Substitutions in a minibinder against an Acidilobus nucleoside-triphosphatase

The target was the nucleoside-triphosphatase JCHSAcid_01010 from Acidilobus, possibly just one domain of it.

Target sequence: MRAARLLAITGRPGVGKTTLALALADKAKGIGCRVGGFVTPEIRTAAGPRWGFKLKDLYDGDEHLLASVDSTGVRIGKYRLDPDAEDFLLSVITKALSLADLVIIDEVGPMELSLKGFREAIRDLLTRRPLPTAITFHYRLRQSDPQIYYLISRDKVIELTEHNRDLIKARLDELVRWLVDEACSDKGGQGPALHT

Starting binder: QEDIEEALEELIKLAEKLKSKGGKVNDPEIQEVRKLIYMVYMKLYDEMEEELEEREDDDDDDEDVDEKLEELEELGKRLDKVTEDFNKIYQ

Predicted complex (target, then binder):
């Protein structure tokens, strides 16, 4: 058995990496894949400034705070991490490895990698490659964490730009089919529908 | 921007301190520097994203935003160099 395929997506801030990750998830679900992993949506105040980030588990829609200006954990940038964010992230990865056909991770960057347990889990995932994986990563990852960059860049790497993002979105079906390589052909539907 | 320069200077001092220890640096000390690297990159990215959002605002002068982005890019090059030097020793 060959190692499962890995799609890595990078690009400058604001280019649409999270939007592409969500579109990949939707397309994969549409062809019968169970999708696990997480995305990291920003949280903004009503006035507009970014207040923090949350984690959304793609398998069941469960959410948890990652970081905010008001949180009490370790400071990173202008934010502080939520003290329980790492346990949530590890549970998301464990759930994806147990229950999903495809894992999507948005994003591997300085905030997420500052969590030692998460960094170890990502390194293990990228080394073992037990199932199809799509990861967005921070555009300076090669400089900030060369070890993780080496592992994440071993297969298909896309640099998303304002120039190419419409073309990539237009061929999303081809990209998803390449990524999952028949892994989902006999699977039914999404993960559990129990959402509150 | 001053917060990023202060954080970068702290990173430089800590990295130099570990370098002067030679092979006696333990894993928690390495992880402390790695966490600081991530913190400085995150500060830089927060500032850059805020400046890019201001470029799309009708109330702001795009020339001022472009100047700030260039200054942040120069700080990024300094950060990349410090990080590269650290990683050569402790990768």
């Amino acid at each position: 058995m060959r190692a499962a395929r890995l799609l890595a997506i990078t690009g400058r801030p604001g280019v649409g990496k999270t939007t592409l990750a969500l579109a990949l998830a939707d397309k994969a679900k549409g062809i019968g894949c169970r999708v696990g992993g997480f995305v990291t949506p920003e949280i903004r105040t009503a006035a507009g400034p970014r207040w923090g980030f949350k984690l959304k588990d793609l398998y069941d829609g469960d959410e948890h705070l990652l970081a905010s200006v008001d949180s009490t954990g370790v400071r990173i940038g202008k934010y502080r991490l939520d003290p329980d964010a790492e346990d949530f992230l590890l549970s998301v990865i464990t759930k994806a490895l147990s229950l999903a056909d495809l894992v999507i991770i948005d994003e591997v960057g300085p905030m997420e990698l500052s969590l030692k347990g998460f960094r170890e889990a990502i390194r293990d995932l990228l080394t073992r490659r037990p199932l199809p994986t799509a990861i967005t990563f921070h555009y300076r990852l090669r400089q900030s964490d060369p070890q993780i960059y080496y592992l994440i860049s071993r297969d298909k790497v896309i640099e998303l730009t304002e120039h190419n993002r419409d073309l990539i979105k237009a061929r999303l079906d081809e990209l998803v089919r390449w990524l999952v390589d028949e892994a989902c052909s006999d699977k039914g539907g999404q993960g559990p529908a129990l959402h509150t | 921007q001053e917060d990023i320069e202060e954080a970068l200077e702290e990173l430089i001092k800590l990295a130099e301190k570990l370098k002067s220890k030679g092979g006696k640096v333990n894993d928690p000390e390495i992880q402390e520097v790695r966490k600081l690297i991530y913190m400085v990159y995150m500060k830089l990215y927060d500032e850059m994203e805020e400046e890019l959002e201001e470029r799309e605002d009708d109330d702001d002068d795009d020339e001022d935003v472009d100047e700030k982005l260039e200054e942040l890019e120069e700080l990024g090059k300094r950060l990349d160099k410090v990080t590269e030097d650290f990683n050569k020793i402790y990768q």

Every structure and binding outcome here was computed, and nothing was measured.

The first mutant combined Y38K, K43H, E73Q and G76D. Binder Tyr38 had rested on target Pro110, Leu113 and Ser114 and hydrogen-bonded to Asp145. Binder Lys43 had touched target Gly77 near Arg75, Glu73 had paired with target Arg12, and Gly76 had grazed target Arg140. With these substitutions, the binder was predicted to bind less readily, and they were dropped. No reliable pose emerged. Lysine may have suited the largely nonpolar patch poorly, but no substitution could be blamed individually.

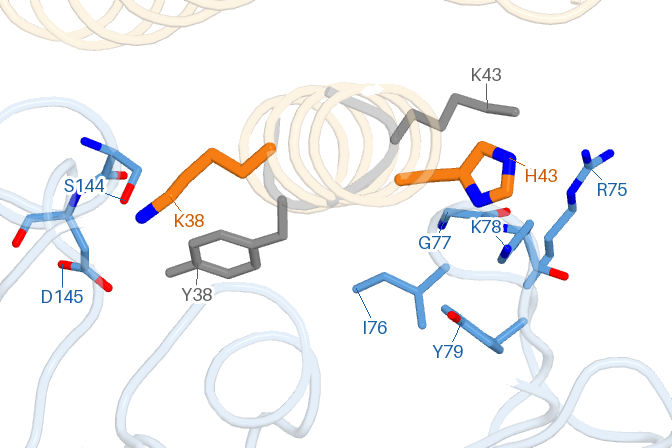
Y38K and K43H overlaid on the earlier pose near target Arg75, Gly77 and Asp145, with old side chains gray, new ones orange and target residues blue. Only one of the repeated predictions is pictured each time, with dashes for its possible hydrogen bonds; only those that persist from model to model count as bonds in the text.

Y45S replaced a binder tyrosine that lay against target Pro110, His138 and Arg140. This substitution strongly favored binding in the model, and the mutant became the parent sequence. The serine hydrogen-bonded to target His138. The ring had probably crowded a site better suited to a small polar group.

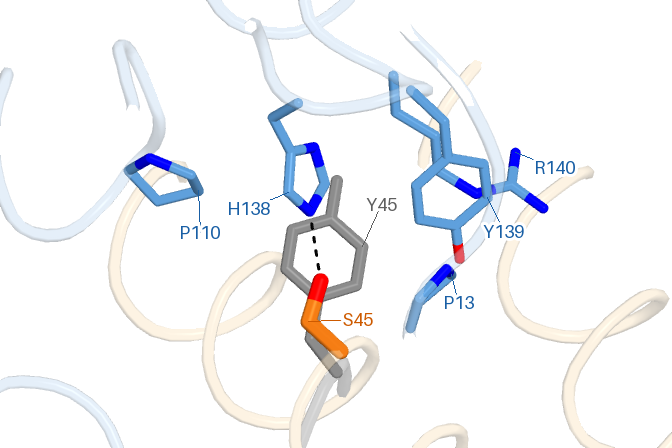
Y45S beside target Pro110, His138 and Arg140.

Y38V, L44D, D80Q and N87Y came next. Besides Tyr38 on its patch, these replaced binder Leu44, which touched target Arg140; Asp80, which formed a salt bridge with that arginine; and Asn87, which hydrogen-bonded to the backbone of target Gln143. Upon substitution, the complex was predicted to form far less readily, so the parent sequence stayed. The binder could not be placed with confidence, perhaps because it lost ring packing and polar anchors together.

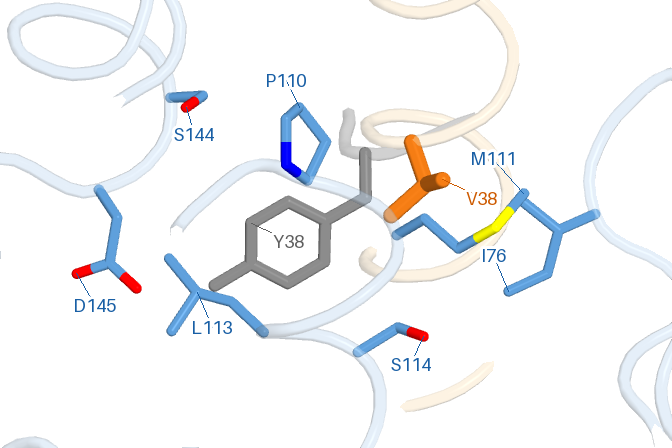
Y38V near target Pro110, Leu113, Ser114 and Asp145.

L44Y alone enlarged the binder leucine lying against target Arg140. Computationally, it appeared about neutral and was not kept. The tyrosine both touched and hydrogen-bonded to that arginine, but binder Glu73 lost its salt bridge to it, so the effects may have cancelled.

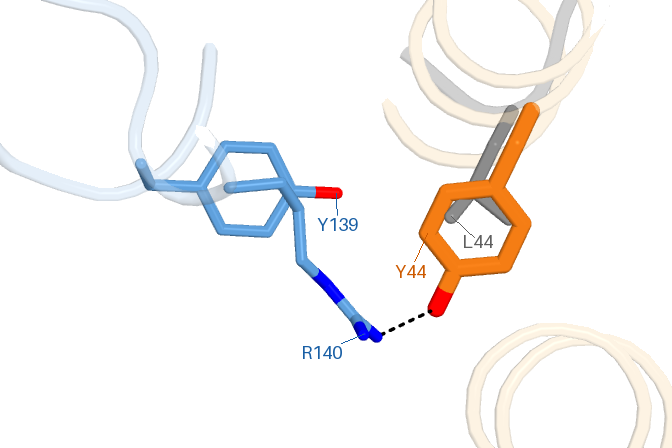
L44Y beside target Tyr139 and Arg140.

D80S removed the binder carboxylate that paired with target Arg140 and sat against Gln143. The binder was now expected to bind less readily, and the mutant was discarded. Serine only brushed target Gln143. Contacts appeared elsewhere, with target Lys116 and Arg119, but apparently could not make up for the missing salt bridge.

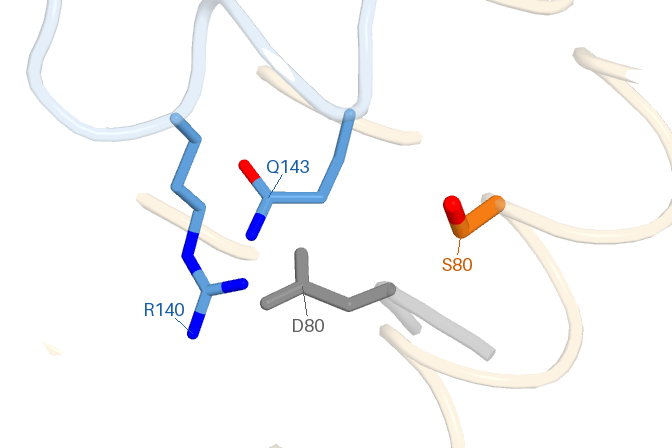
D80S near target Arg140 and Gln143.

Another mutant carried Y41T, D46P, M48W and E50T. Binder Tyr41 had covered target Pro110, Arg140 and Ser144, while Met48 had grazed target Arg12 and Tyr139. Binder Asp46 and Glu50 had paired with target Arg50 and Lys78, respectively. The set heavily disfavored predicted binding and was rejected. No dependable pose was found. Proline tends to disrupt a helix, and the lost ring and charges could also have contributed.

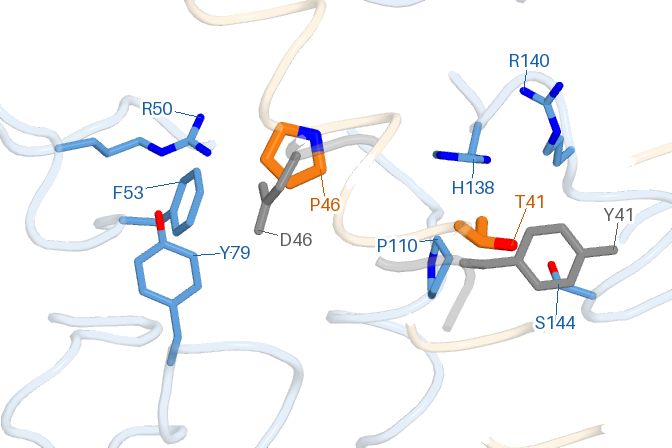
Y41T and D46P near target Arg50, Tyr79, Pro110 and Arg140.

M42Q, E49L, L52D and E73R were tried together. Binder Met42 had nestled among target Phe53, Ile76, Gly77, Tyr79 and Met111, and Leu52 had skimmed target Pro13. Binder Glu49 had paired with target Arg50, and Glu73 with target Arg12 and Arg140. The modelled complex formed much less readily, leaving the parent sequence in place. Its geometry was uncertain. Plausible causes included a polar amide in a hydrophobic pocket and a positive charge facing arginines.

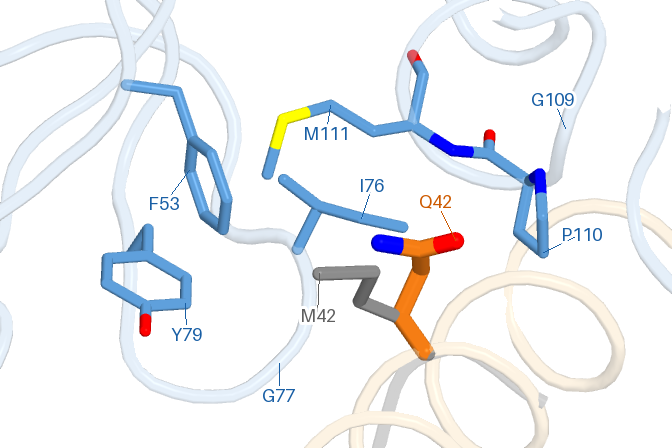
M42Q superimposed on the earlier pose among target Phe53, Ile76, Tyr79 and Met111.

M42V, D46L, E53D and K77W also changed the pocket methionine, along with binder Asp46, paired with target Arg50; Glu53, paired with target Arg44; and Lys77, which had no steady partner. The combination appeared neutral in the prediction and was not adopted. Valine touched target Ile76, Pro110 and Met111, while leucine took over contact with target Phe53 and Tyr79. The aspartate retained the salt bridge, and tryptophan hardly reached target Arg140. The leucine may have filled in for the smaller valine, while binder Glu50 picked up target Arg50.

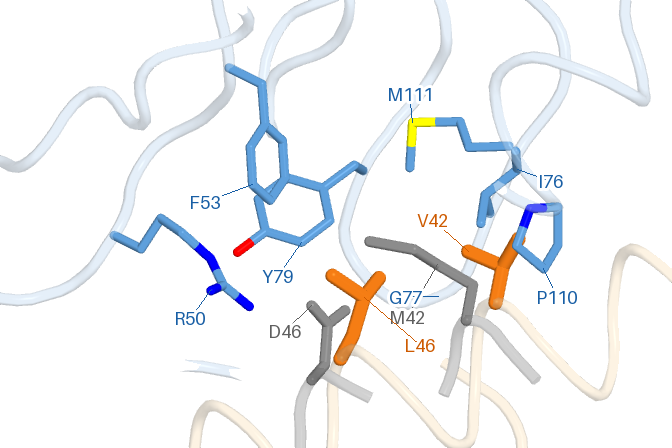
M42V and D46L near target Arg50, Phe53, Ile76, Tyr79 and Met111.

M39N replaced a binder methionine that only grazed target Ile76 and Gly77. The binder was predicted to bind more readily, and this became the parent sequence. Asparagine hydrogen-bonded to the backbone of target Gly77, and binder Lys43 no longer sat near the like charge of target Arg75. An exposed backbone probably suited a short amide better than a loosely placed methionine.

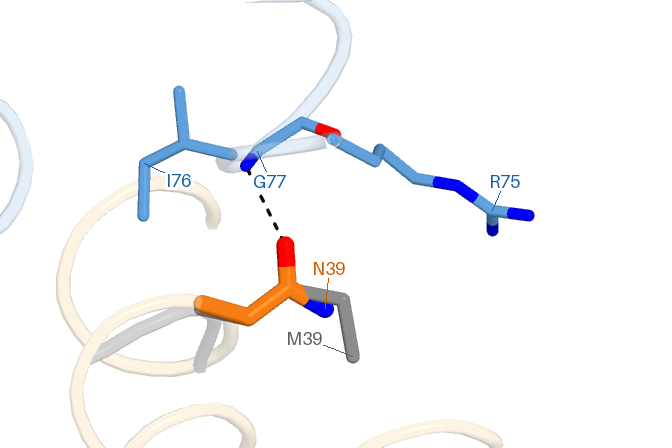
M39N beside target Arg75, Ile76 and Gly77.

S45D and E73D altered the binder serine bonded to target His138 and the glutamate then paired with target Arg140. They had essentially no influence on computed binding and were left out. Binder Asp45 preserved the hydrogen bond, and Asp73 paired with target Arg12 instead. Both sites seemed to tolerate a chemically similar replacement.

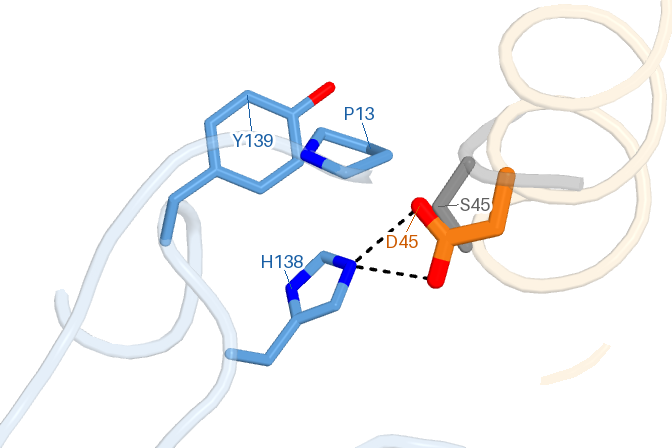
S45D near target Pro13, His138 and Tyr139.

E53Q neutralized a binder glutamate that paired with target Arg44 but also lay near target Glu42. The complex was predicted to form about as readily, and the parent sequence was retained. Glutamine made only faint contact with target Arg44. Attraction and repulsion had likely been removed together.

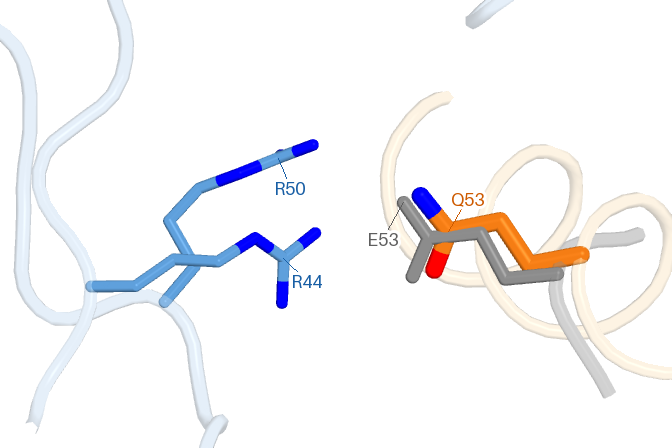
E53Q near target Arg44 and Arg50.

D46E and D80N changed two binder aspartates. Asp46 had paired with target Arg50 and Lys78 and hydrogen-bonded to Tyr79, while Asp80 had paired with target Arg140. In the model, the pair appeared to compromise binding severely and was dropped. The longer glutamate lay along target Gly77 to Tyr79, bonding to the Lys78 backbone, and asparagine merely touched target Gln143. Neither kept a salt bridge. This fitted the D80S result, although the share due to D46E was unknown.

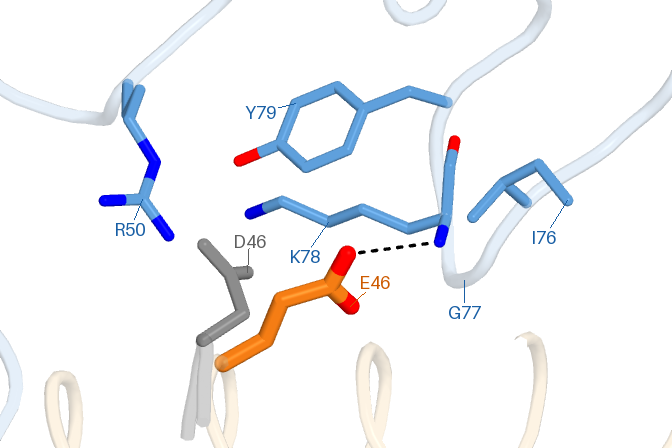
D46E near target Arg50, Gly77, Lys78 and Tyr79.

Y38F and M42F involved binder Tyr38, on target Pro110, Leu113 and Ser114 with its hydrogen bond to Asp145, and binder Met42, in the pocket around target Phe53. The binder was now expected to bind more readily, and both entered the parent sequence. Binder Phe38 gave up the hydrogen bond but kept the packing and reached target Ser144, while Phe42 met the same pocket residues as methionine. Nonpolar rings may have fitted these surfaces more snugly, though neither was tested alone.

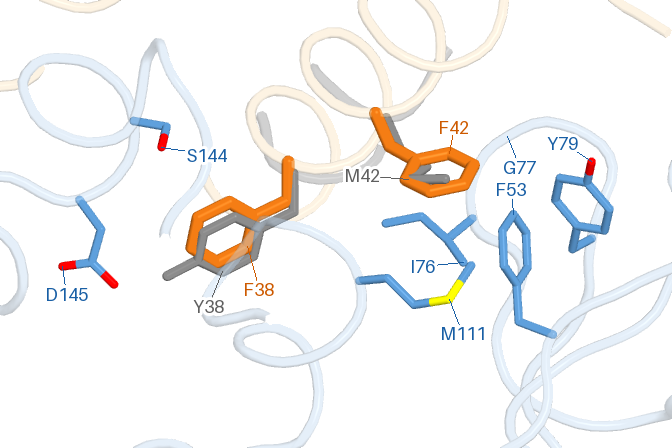
Y38F and M42F near target Phe53, Ile76, Tyr79, Met111 and Asp145.

K35V, L44I, M48E and T83S followed. Binder Lys35 had lacked a steady contact, Leu44 had touched target Arg140, Met48 had rested on target Pro13, and Thr83 had brushed target Gln143 and Ser144. Together they favored predicted binding and were carried forward. Binder Glu48 paired with target Arg12 and hydrogen-bonded to Tyr139, and Ser83 bonded to the target Gln143 backbone. The valine and isoleucine made only glancing contacts. The new polar interactions were a likely explanation, but none was isolated.

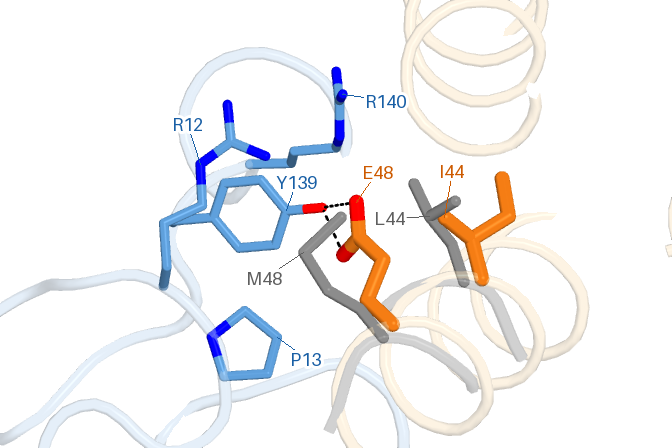
M48E and L44I near target Arg12, Pro13, Tyr139 and Arg140.

E49H replaced a binder glutamate that touched target Pro13 and Gly14 and paired with Arg50, close to target Glu42. The modelled complex formed about as readily as before, and the substitution was not kept. Histidine leaned on target Pro13 and Arg50. Relief from repulsion may have offset the lost salt bridge.

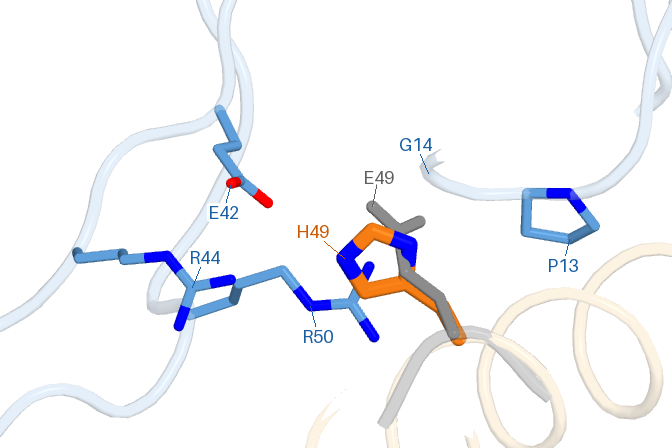
E49H among target Pro13, Gly14, Glu42 and Arg50.

The best design overall carried K35V, Y38F, M39N, M42F, L44I, Y45S, M48E and T83S. It was predicted to bind far better than the starting binder, with a confidently modelled interface.

Final binder: QEDIEEALEELIKLAEKLKSKGGKVNDPEIQEVRVLIFNVYFKISDEEEEELEEREDDDDDDEDVDEKLEELEELGKRLDKVSEDFNKIYQ

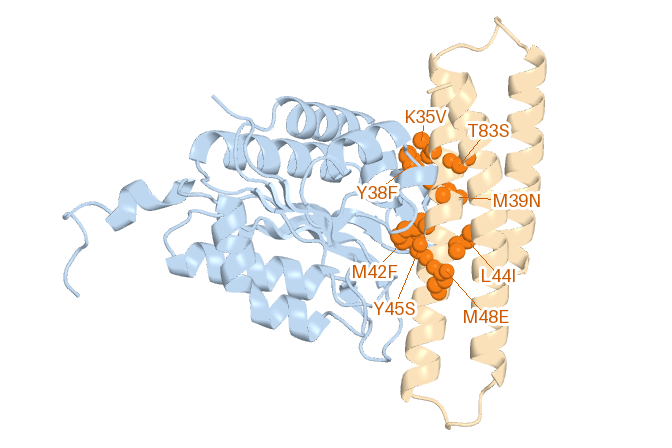
The whole final complex, with the target pale blue, the binder pale orange and side chains differing from the start as orange spheres.

For this target, the predictions favored a hydrophobic center on the binder's second helix: phenylalanine at 38 against target Pro110 and Leu113, phenylalanine at 42 among target Phe53, Ile76, Tyr79 and Met111, and the original Tyr41 alongside. Beside that center they favored short polar side chains, with serine or aspartate at 45 for target His138 and asparagine at 39 for the target Gly77 backbone.

Around the edges, they favored acids facing the target's basic residues, most clearly binder Asp80 at target Arg140. Binder Asp46, Glu48, Glu50 and Glu73 followed that pattern on weaker evidence, while Ser83 and Asn87 held the target Gln143 backbone. Binder positions 49 and 53, near target Glu42, could each spare their charge.

The predictions argued most directly against a bulky ring at binder position 45 and against neutralizing position 80. Lysine or valine at 38, threonine at 41, glutamine at 42, proline or glutamate at 46 and arginine at 73 also looked risky, though each appeared only alongside other substitutions.